Mutating a nanobody against a Providencia protein

The target is a polymerase beta nucleotidyltransferase domain-containing protein from Providencia: MAIDRQGRITTLAPVEYQAQFKQVIDDAIAHLKLSLNNRLHSIYVYGSVAKGQAVQYRSDLDLCLILTQKLNETEQRQLNEAHSYLEKTHDIVSKIDFDIGILADVIDECNQFSWGYWLKHHCRCVFGDDLSLRFAPFLPSKDIAIAVNGDFVDVLTQYIDELKNTADANKRRLIQRAAARKLLRSTNILHDNNDTSWPESLNEYAERVMALFPECKEQIHYFLQESYQPQDNTNIFISKLEHFILWLNKHYLQQQ

The starting nanobody, numbered sequentially along its chain, is: EVQLLESGGGEVQPGGSLRLSCAASGFTISRSDMSWYRQAPGKQREWVSYISSSGRTEYAESVKGRFTISRDNAKNTLYLQMSSLRAEDTAVYYCAKEPPGPIFKALGDSYDVWGQGTLVTVKP

Predicted starting complex, target first:
Amino acid sequence: MAIDRQGRITTLAPVEYQAQFKQVIDDAIAHLKLSLNNRLHSIYVYGSVAKGQAVQYRSDLDLCLILTQKLNETEQRQLNEAHSYLEKTHDIVSKIDFDIGILADVIDECNQFSWGYWLKHHCRCVFGDDLSLRFAPFLPSKDIAIAVNGDFVDVLTQYIDELKNTADANKRRLIQRAAARKLLRSTNILHDNNDTSWPESLNEYAERVMALFPECKEQIHYFLQESYQPQDNTNIFISKLEHFILWLNKHYLQQQ
Amino acid sequence: EVQLLESGGGEVQPGGSLRLSCAASGFTISRSDMSWYRQAPGKQREWVSYISSSGRTEYAESVKGRFTISRDNAKNTLYLQMSSLRAEDTAVYYCAKEPPGPIFKALGDSYDVWGQGTLVTVKP
């Protein structure tokens, strides 16, 4: 559990970046500044690179870009060109993701439990004015759980539709893994206001929900396995996922 | 299943008005960032208007002051009120669910969703 001495959710440690990944970050900053100019407010790293836990040739570089306003078609093309260049130049990462936020939305108070929480606890600023400094570390809360995972029915239903429309078995396995991971994190929607803990890993999400609801242990162990190495028949996976979505939503609504 | 269904297109005289509707199903429009885009014959799709989950709106310069984006959360429906229409507004109009910010992508994936479009023709 990532909780500090005051019971607040911890921020990422300011550890040194792994040298090879630091070079990719610096090159990305340089190209993004040129491509976006005054549109670019700030850049953040999240994921394994931000934690100093990246694996060469396997890990993604995950960047959050905060822009001053939505890009027009020309600006979007320039961003796409920078993205293509960086991926071609840096084979050490398997993929570079640009996740876009608009400054006015990011600093909006109604987004504090989504954008504020995300920037404060999952991101490290590498360029520009660090928006995370606008927020104190958050306490574990139902408000954050809802802001982050309140969309679980929508998102998991989209995964089910995608599985039904994907013929390639390898692609279906990737979707099953992603759906299982989203389901396990979504169990946080049942966060109790009296609970001072906050799960971080998939195992921690699983352990908490199984402790609170022992009747779901078999289902949670199934989704843990599928989150790591999906093996099961897609139709059986869909049936089990649909059943658990209903169970999770029922308990969520009962707590409202 | 996630769907967006546009309606309200048609033919109109220059200076006229139309209201486009976009009925959403399979997701909650009030939790989503939504946009209107348009594509004129032979041109690339261009962004027209945006409304955030918090209700903040933005407009392309070419439509500012003439178009108003809004939503009705109870009906799960997005609207585009178009007035003072011009020939250059002739296009197929699409509503779209914008991809979420990094928090949804990192913690649970969400996908772009587009409607099939509705044709607006402003007579010369």
């Amino acid at each position: 559990m990532a909780i500090d001495r005051q019971g607040r959710i911890t921020t990422l440690a300011p550890v040194e970046y792994q040298a090879q990944f630091k070079q990719v970050i610096d090159d990305a900053i340089a190209h993004l500044k040129l491509s976006l100019n005054n549109r670019l407010h700030s850049i953040y790293v999240y994921g394994s690179v931000a934690k100093g836990q990246a694996v060469q040739y396997r890990s993604d570089l995950d960047l959050c870009l905060i822009l001053t306003q939505k890009l027009n078609e020309t600006e979007q093309r320039q961003l796409n060109e920078a993205h293509s260049y960086l991926e071609k130049t840096h084979d050490i990462v398997s993929k570079i993701d640009f996740d876009i936020g608009i400054l006015a939305d990011v600093i909006d108070e109604c987004n504090q439990f989504s954008w504020g929480y995300w920037l404060k606890h999952h991101c490290r600023c590498v360029f520009g004015d660090d928006l995370s400094l606008r927020f104190a570390p958050f306490l574990p809360s139902k408000d954050i759980a809802i802001a982050v995972n309140g969309d679980f029915v929508d998102v998991l239903t989209q995964y089910i539709d995608e599985l039904k429309n994907t013929a390639d078995a390898n692609k279906r396995r990737l979707i099953q893994r992603a759906a299982a991971r989203k389901l396990l994190r979504s169990t946080n929607i049942l966060h109790d206001n009296n609970d001072t803990s906050w799960p971080e890993s998939l195992n921690e999400y699983a352990e908490r929900v199984m402790a609170l609801f022992p009747e779901c242990k078999e289902q949670i162990h199934y989704f843990l396995q599928e989150s790591y190495q999906p093996q099961d028949n897609t139709n059986i996976f869909i049936s089990k996922l649909e059943h658990f979505i209903l169970w999770l939503n029922k308990h969520y609504l009962q707590q409202q | 299943e996630v769907q967006l269904l546009e309606s309200g297109g048609g033919e109109v005289q220059p200076g006229g008005s139309l209201r486009l509707s976009c009925a959403a199903s399979g997701f909650t429009i009030s939790r989503s960032d939504m946009s209107w885009y348009r594509q004129a014959p032979g041109k690339q799709r261009e962004w027209v208007s945006y409304i955030s989950s918090s209700g903040r709106t933005e407009y392309a310069e070419s439509v500012k002051g003439r178009f108003t984006i809004s939503r009705d959360n109870a009906k799960n429906t997005l609207y585009l009120q178009m007035s003072s229409l011009r020939a250059e507004d002739t296009a197929v109009y699409y509503c779209a669910k914008e991809p979420p910010g990094p928090i949804f992508k990192a913690l649970g994936d969400s996908y772009d969703v587009w409607g099939q479009g509705t044709l607006v023709t402003v007579k010369p």

All structures and changes in binding described here are predictions of a computational model, not laboratory observations.

The first mutant, G26S/P100F, is predicted to bind more tightly than the starting nanobody and becomes the working design. In CDR3, P100 has no stable partner, whereas F100 rests against target K70 and I100, and binder Y50 gains contact with target I102. An aromatic ring suits this surface of isoleucines and lysine methylenes. CDR1 position 26 only grazes target D154 before and after, so F100 is the likelier contributor, although neither mutation is tested alone.

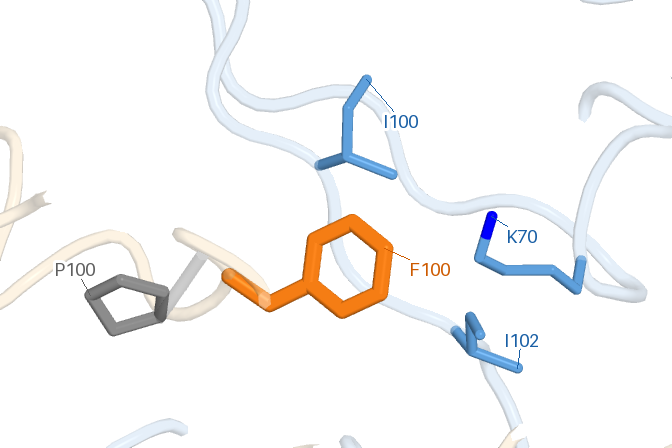
P100F beside target K70, I100 and I102, with the old side chain gray, the new one orange and target residues blue. Only one of the repeated predictions is pictured each time, with dashes for its possible hydrogen bonds; a bond that most other predictions lack is treated as absent in the text.

With S26G/Y111E, predicted affinity decreases sharply, and the working design stands. Binder Y111, in CDR3, lies against V155 and Q158 on a target helix, but the mutant cannot be placed reliably on the target. Glutamate removes the ring and brings negative charge toward an acidic stretch, a plausible cause that is not separated from the reversion at 26.

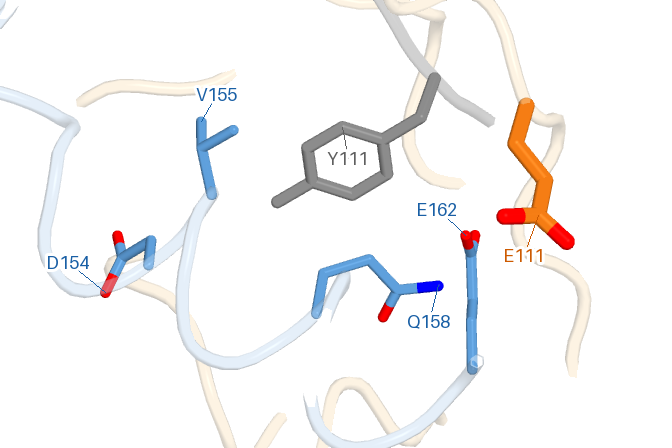
Y111E laid onto the earlier design's pose, with target D154, V155, Q158 and E162.

I103G/D109G is expected to enhance affinity greatly, and both CDR3 mutations are carried forward. Binder I103 contacts target S114 and V148, while G103 instead hydrogen-bonds through its backbone to target D99. Binder D109 sits near the like charge of target D151, whereas G109 merely brushes D151 and V155. Relief of repulsion and a loop freer to settle against the target could both contribute.

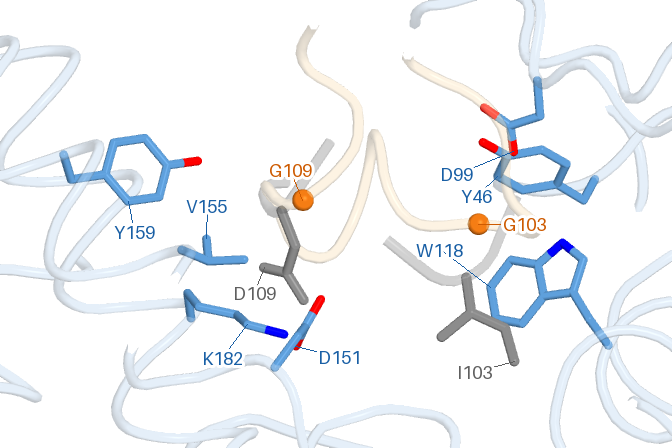
I103G/D109G among target residues including D99, W118, D151 and V155.

S26G/D33Y is predicted to bind more weakly and is set aside. In CDR1, D33 has no lasting contact, while Y33 leans on target D105 and hydrogen-bonds to target W115. Binder R31 gains a hydrogen bond too, but binder Q3, F27 and S52 lose their contacts with target Q158, D154 and D105, respectively. The local gains may not repay the disturbance elsewhere.

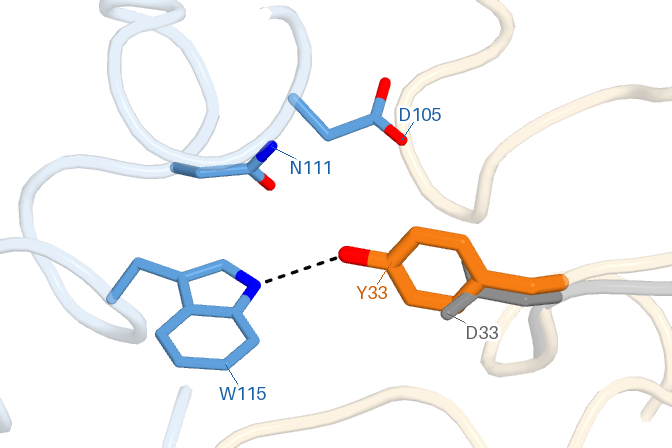
D33Y with target D105, N111 and W115.

For S26G/A106S, predicted affinity is essentially unchanged, so the working design stays. In CDR3, A106 only skims target Y46 and R185, and serine finds no steady partner. The G26 backbone hydrogen-bonds to target Q158, while the same Q3, F27 and S52 contacts disappear from the binder. Those losses alone therefore seem insufficient to explain the previous result, and glycine at 26 appears tolerable.

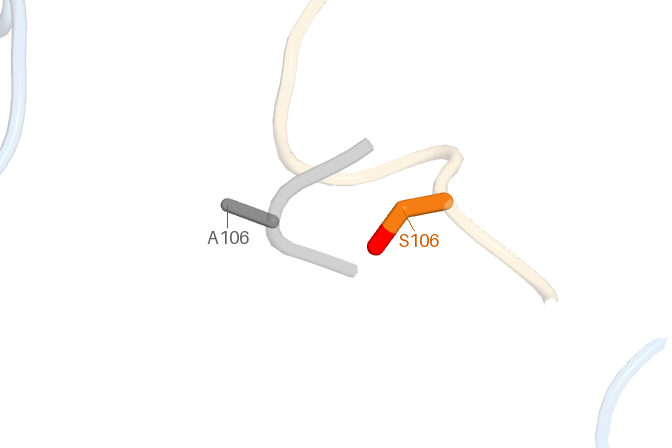
A106S, with the old binder laid onto the new pose and no target residue close enough to draw.

S35Y/P102L is expected to reduce affinity severely and is not kept. In the working design, CDR3 P102 nestles against target S114, W115 and W118, and CDR1 S35 lies at the edge of target K70. The mutant has no dependable modelled arrangement. Leucine may fit the tryptophans less well than the compact proline ring, or tyrosine may crowd the lysine.

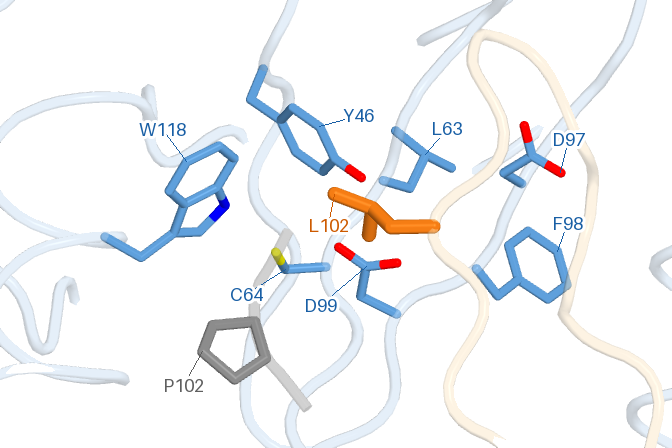
P102L laid onto the earlier design's pose, with target residues including Y46, C64, D99 and W118.

With I29F, predicted affinity increases, and the mutation joins the working design. Neither residue at this CDR1 position holds a contact with the target. Elsewhere, binder R31 gains a hydrogen bond to the backbone of target A147 and binder F104 settles against that alanine, while binder Q3, S52 and S54 lose hydrogen bonds. The larger ring may reposition the loops from within, but the contacts give no direct explanation.

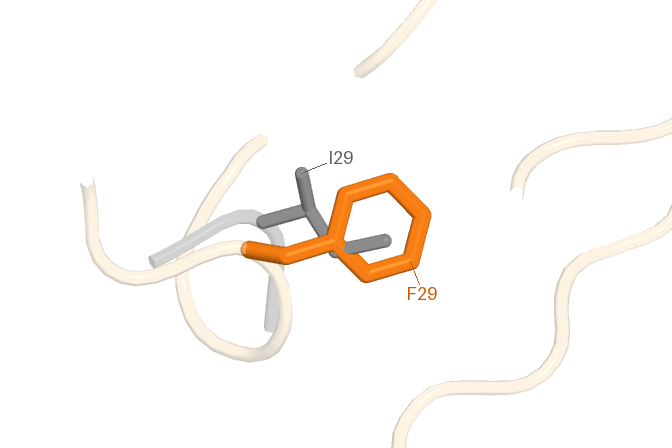
I29F, with no target residue close enough to draw.

E58D is predicted to bind much more weakly, so glutamate stays. In CDR2, E58 lies along target Q69 and K70 and hydrogen-bonds to the K70 backbone, whereas aspartate scarcely reaches either residue. Binder Y50 and F104 also lose their packing with target I102 and A147, respectively. Aspartate has the same charge but one methylene fewer, which suggests that reach matters here.

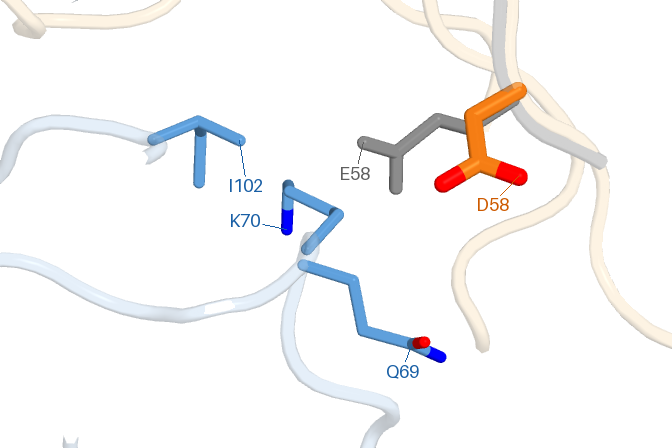
E58D with target Q69, K70 and I102.

S35D/P102V is expected to reduce affinity and is discarded. Binder D35 forms a salt bridge with target K70, which serine only grazes, but V102 meets target S114 in place of the proline's partners, W115 and W118. The nanobody shifts: its Y37 loses a hydrogen bond to target K70, and its F100 leaves target K70 and I100 for D151. The new charge pair apparently does not compensate for the lost packing.

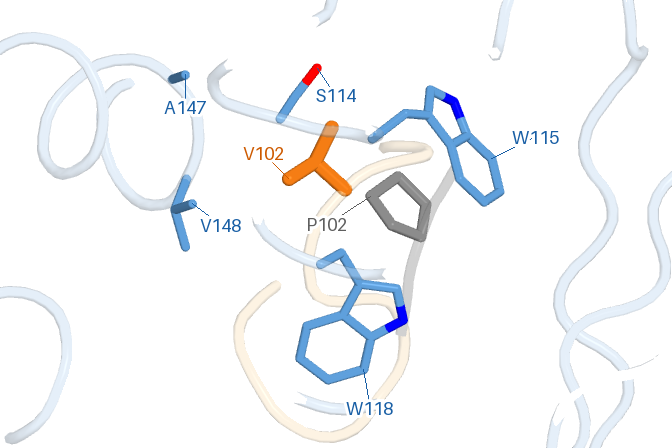
P102V with target S114, W115, W118, A147 and V148.

For F27A/G101K, predicted affinity decreases, and the working design is retained. In CDR3, G101 makes a backbone-to-backbone hydrogen bond with I100 on a target strand, while lysine lies against target W115 instead. In CDR1, alanine gives up the faint contact of F27 with target D154. The binder moves, and its Y37 and F100 again part from target K70. Glycine may be what lets the backbones approach, though its role is not isolated.

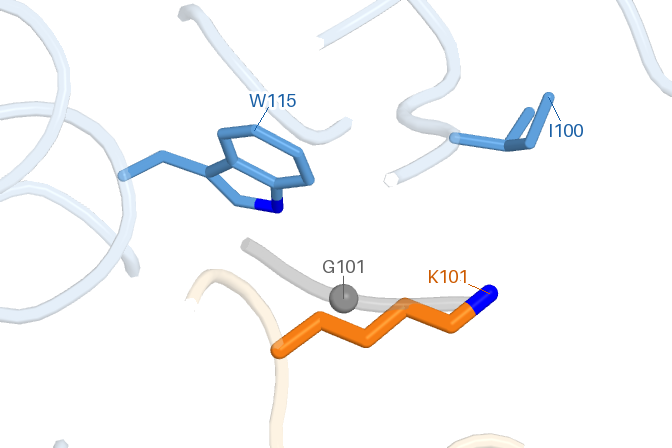
G101K with target I100 and W115.

R31Q/L107K is predicted to bind about as tightly as the working design and is not adopted. In CDR1, glutamine loses the arginine's hydrogen bond to the target A147 backbone and its contact with target G150. In CDR3, the backbone hydrogen bond from L107 to target Y159 gives way to a salt bridge from K107 to target D99. Gain and loss may cancel, or both may be small.

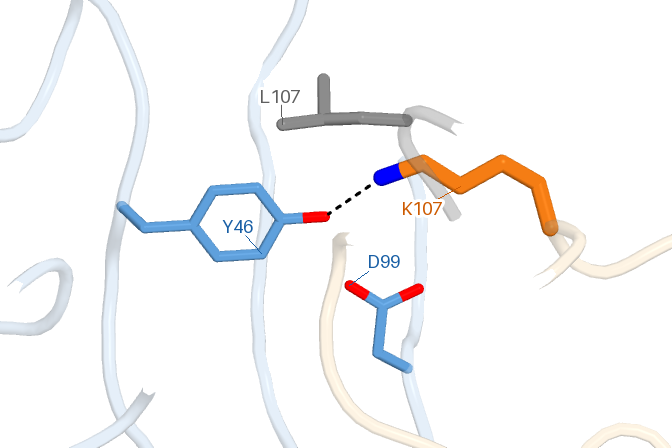
L107K with target Y46 and D99, the old binder laid onto the new pose.

Y50L is expected to reduce affinity greatly, and tyrosine is kept. In CDR2, Y50 presses against target K70 and I102 and hydrogen-bonds to target D105. With leucine, no trustworthy placement emerges. This single mutation shows that being hydrophobic is not enough in the model, probably because the site calls for a flat ring, a hydroxyl or both.

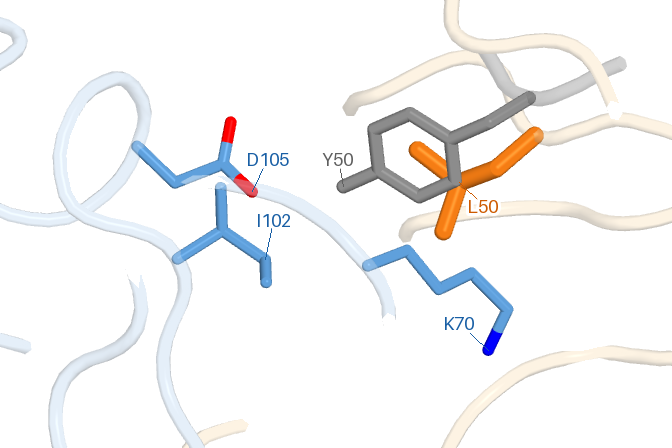
Y50L with target K70, I102 and D105.

With P102Y/G103Y, predicted affinity decreases steeply, and neither mutation is retained. Binder Y102 abandons target W115 and W118 and only skirts N111 and S114. Binder G103 lightly touches target Y46, C64, D99 and W118, whereas Y103 lies against target D151. The nanobody shifts, and despite new contacts from its residues 104 to 106, G101 loses its bond to target I100 and F104 leaves target A147 and V148. Two large rings probably cannot fit the original loop arrangement.

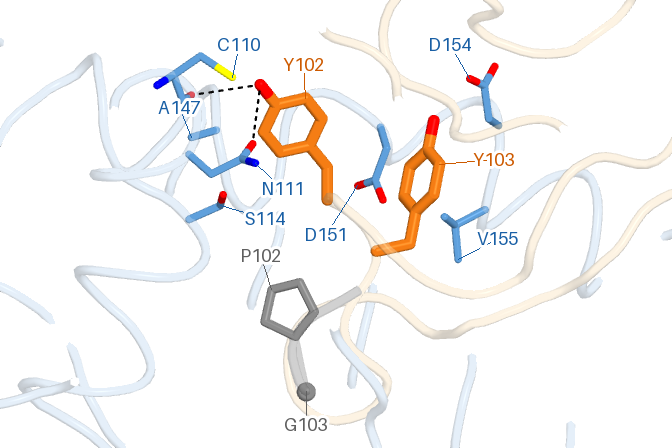
P102Y/G103Y, the old binder laid onto the new pose, with target residues including N111, S114, A147 and D151.

S26G/Y50V is predicted to bind far more weakly, leaving the working design in place. The complex cannot be modelled with confidence. Valine, like leucine, lacks the ring and hydroxyl that binder Y50 offers target K70, I102 and D105. Since S26G appears in a neutral mutant and Y50L is damaging alone, the lost tyrosine is the likely cause.

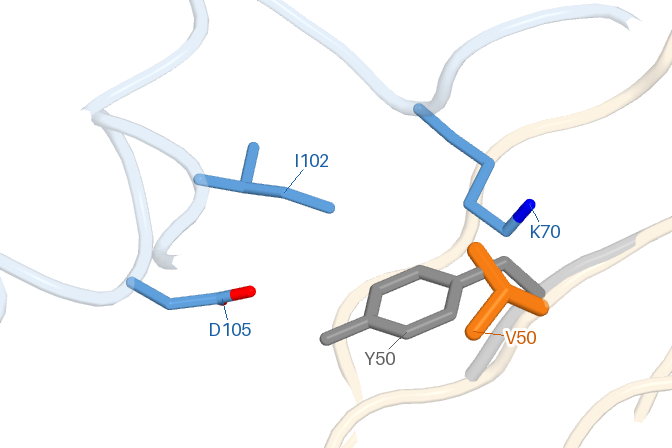
Y50V laid onto the earlier design's pose, with target K70, I102 and D105.

The best design overall carries G26S/I29F/P100F/I103G/D109G and is predicted to bind far more tightly than the start, with a confidently modelled interface: EVQLLESGGGEVQPGGSLRLSCAASSFTFSRSDMSWYRQAPGKQREWVSYISSSGRTEYAESVKGRFTISRDNAKNTLYLQMSSLRAEDTAVYYCAKEPFGPGFKALGGSYDVWGQGTLVTVKP

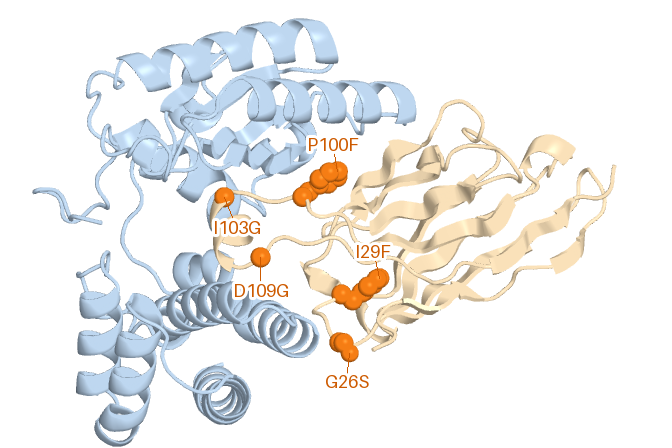
The final complex, with the target pale blue, the binder pale orange and side chains that differ from the start as orange spheres.

The predictions favor a binder that surrounds target K70 and covers the neighboring I100 and I102. Binder W47, Y50 and F100 supply aromatic packing, Y37 a hydrogen bond and E98 a salt bridge, while position 58 needs the length of glutamate to reach the lysine's backbone. Binder Y50 and R56 also engage target D105.

In CDR3, the predictions favor G101 against the target strand, proline at 102 against target W115 and W118, and F104 on target W118, A147 and V148, together with the glycine pair at 103 and 109. In CDR1, phenylalanine at 29 is preferred despite making no steady contact. They argue against aliphatic replacements for Y50 and a shorter acid at 58. Less certainly, because the evidence comes from paired mutations, they disfavor bulkier residues at 101 to 103 and negative charge facing the target helix that carries D151 and D154. An added salt bridge or hydrogen bond does not by itself promise higher predicted affinity, especially when existing packing is lost.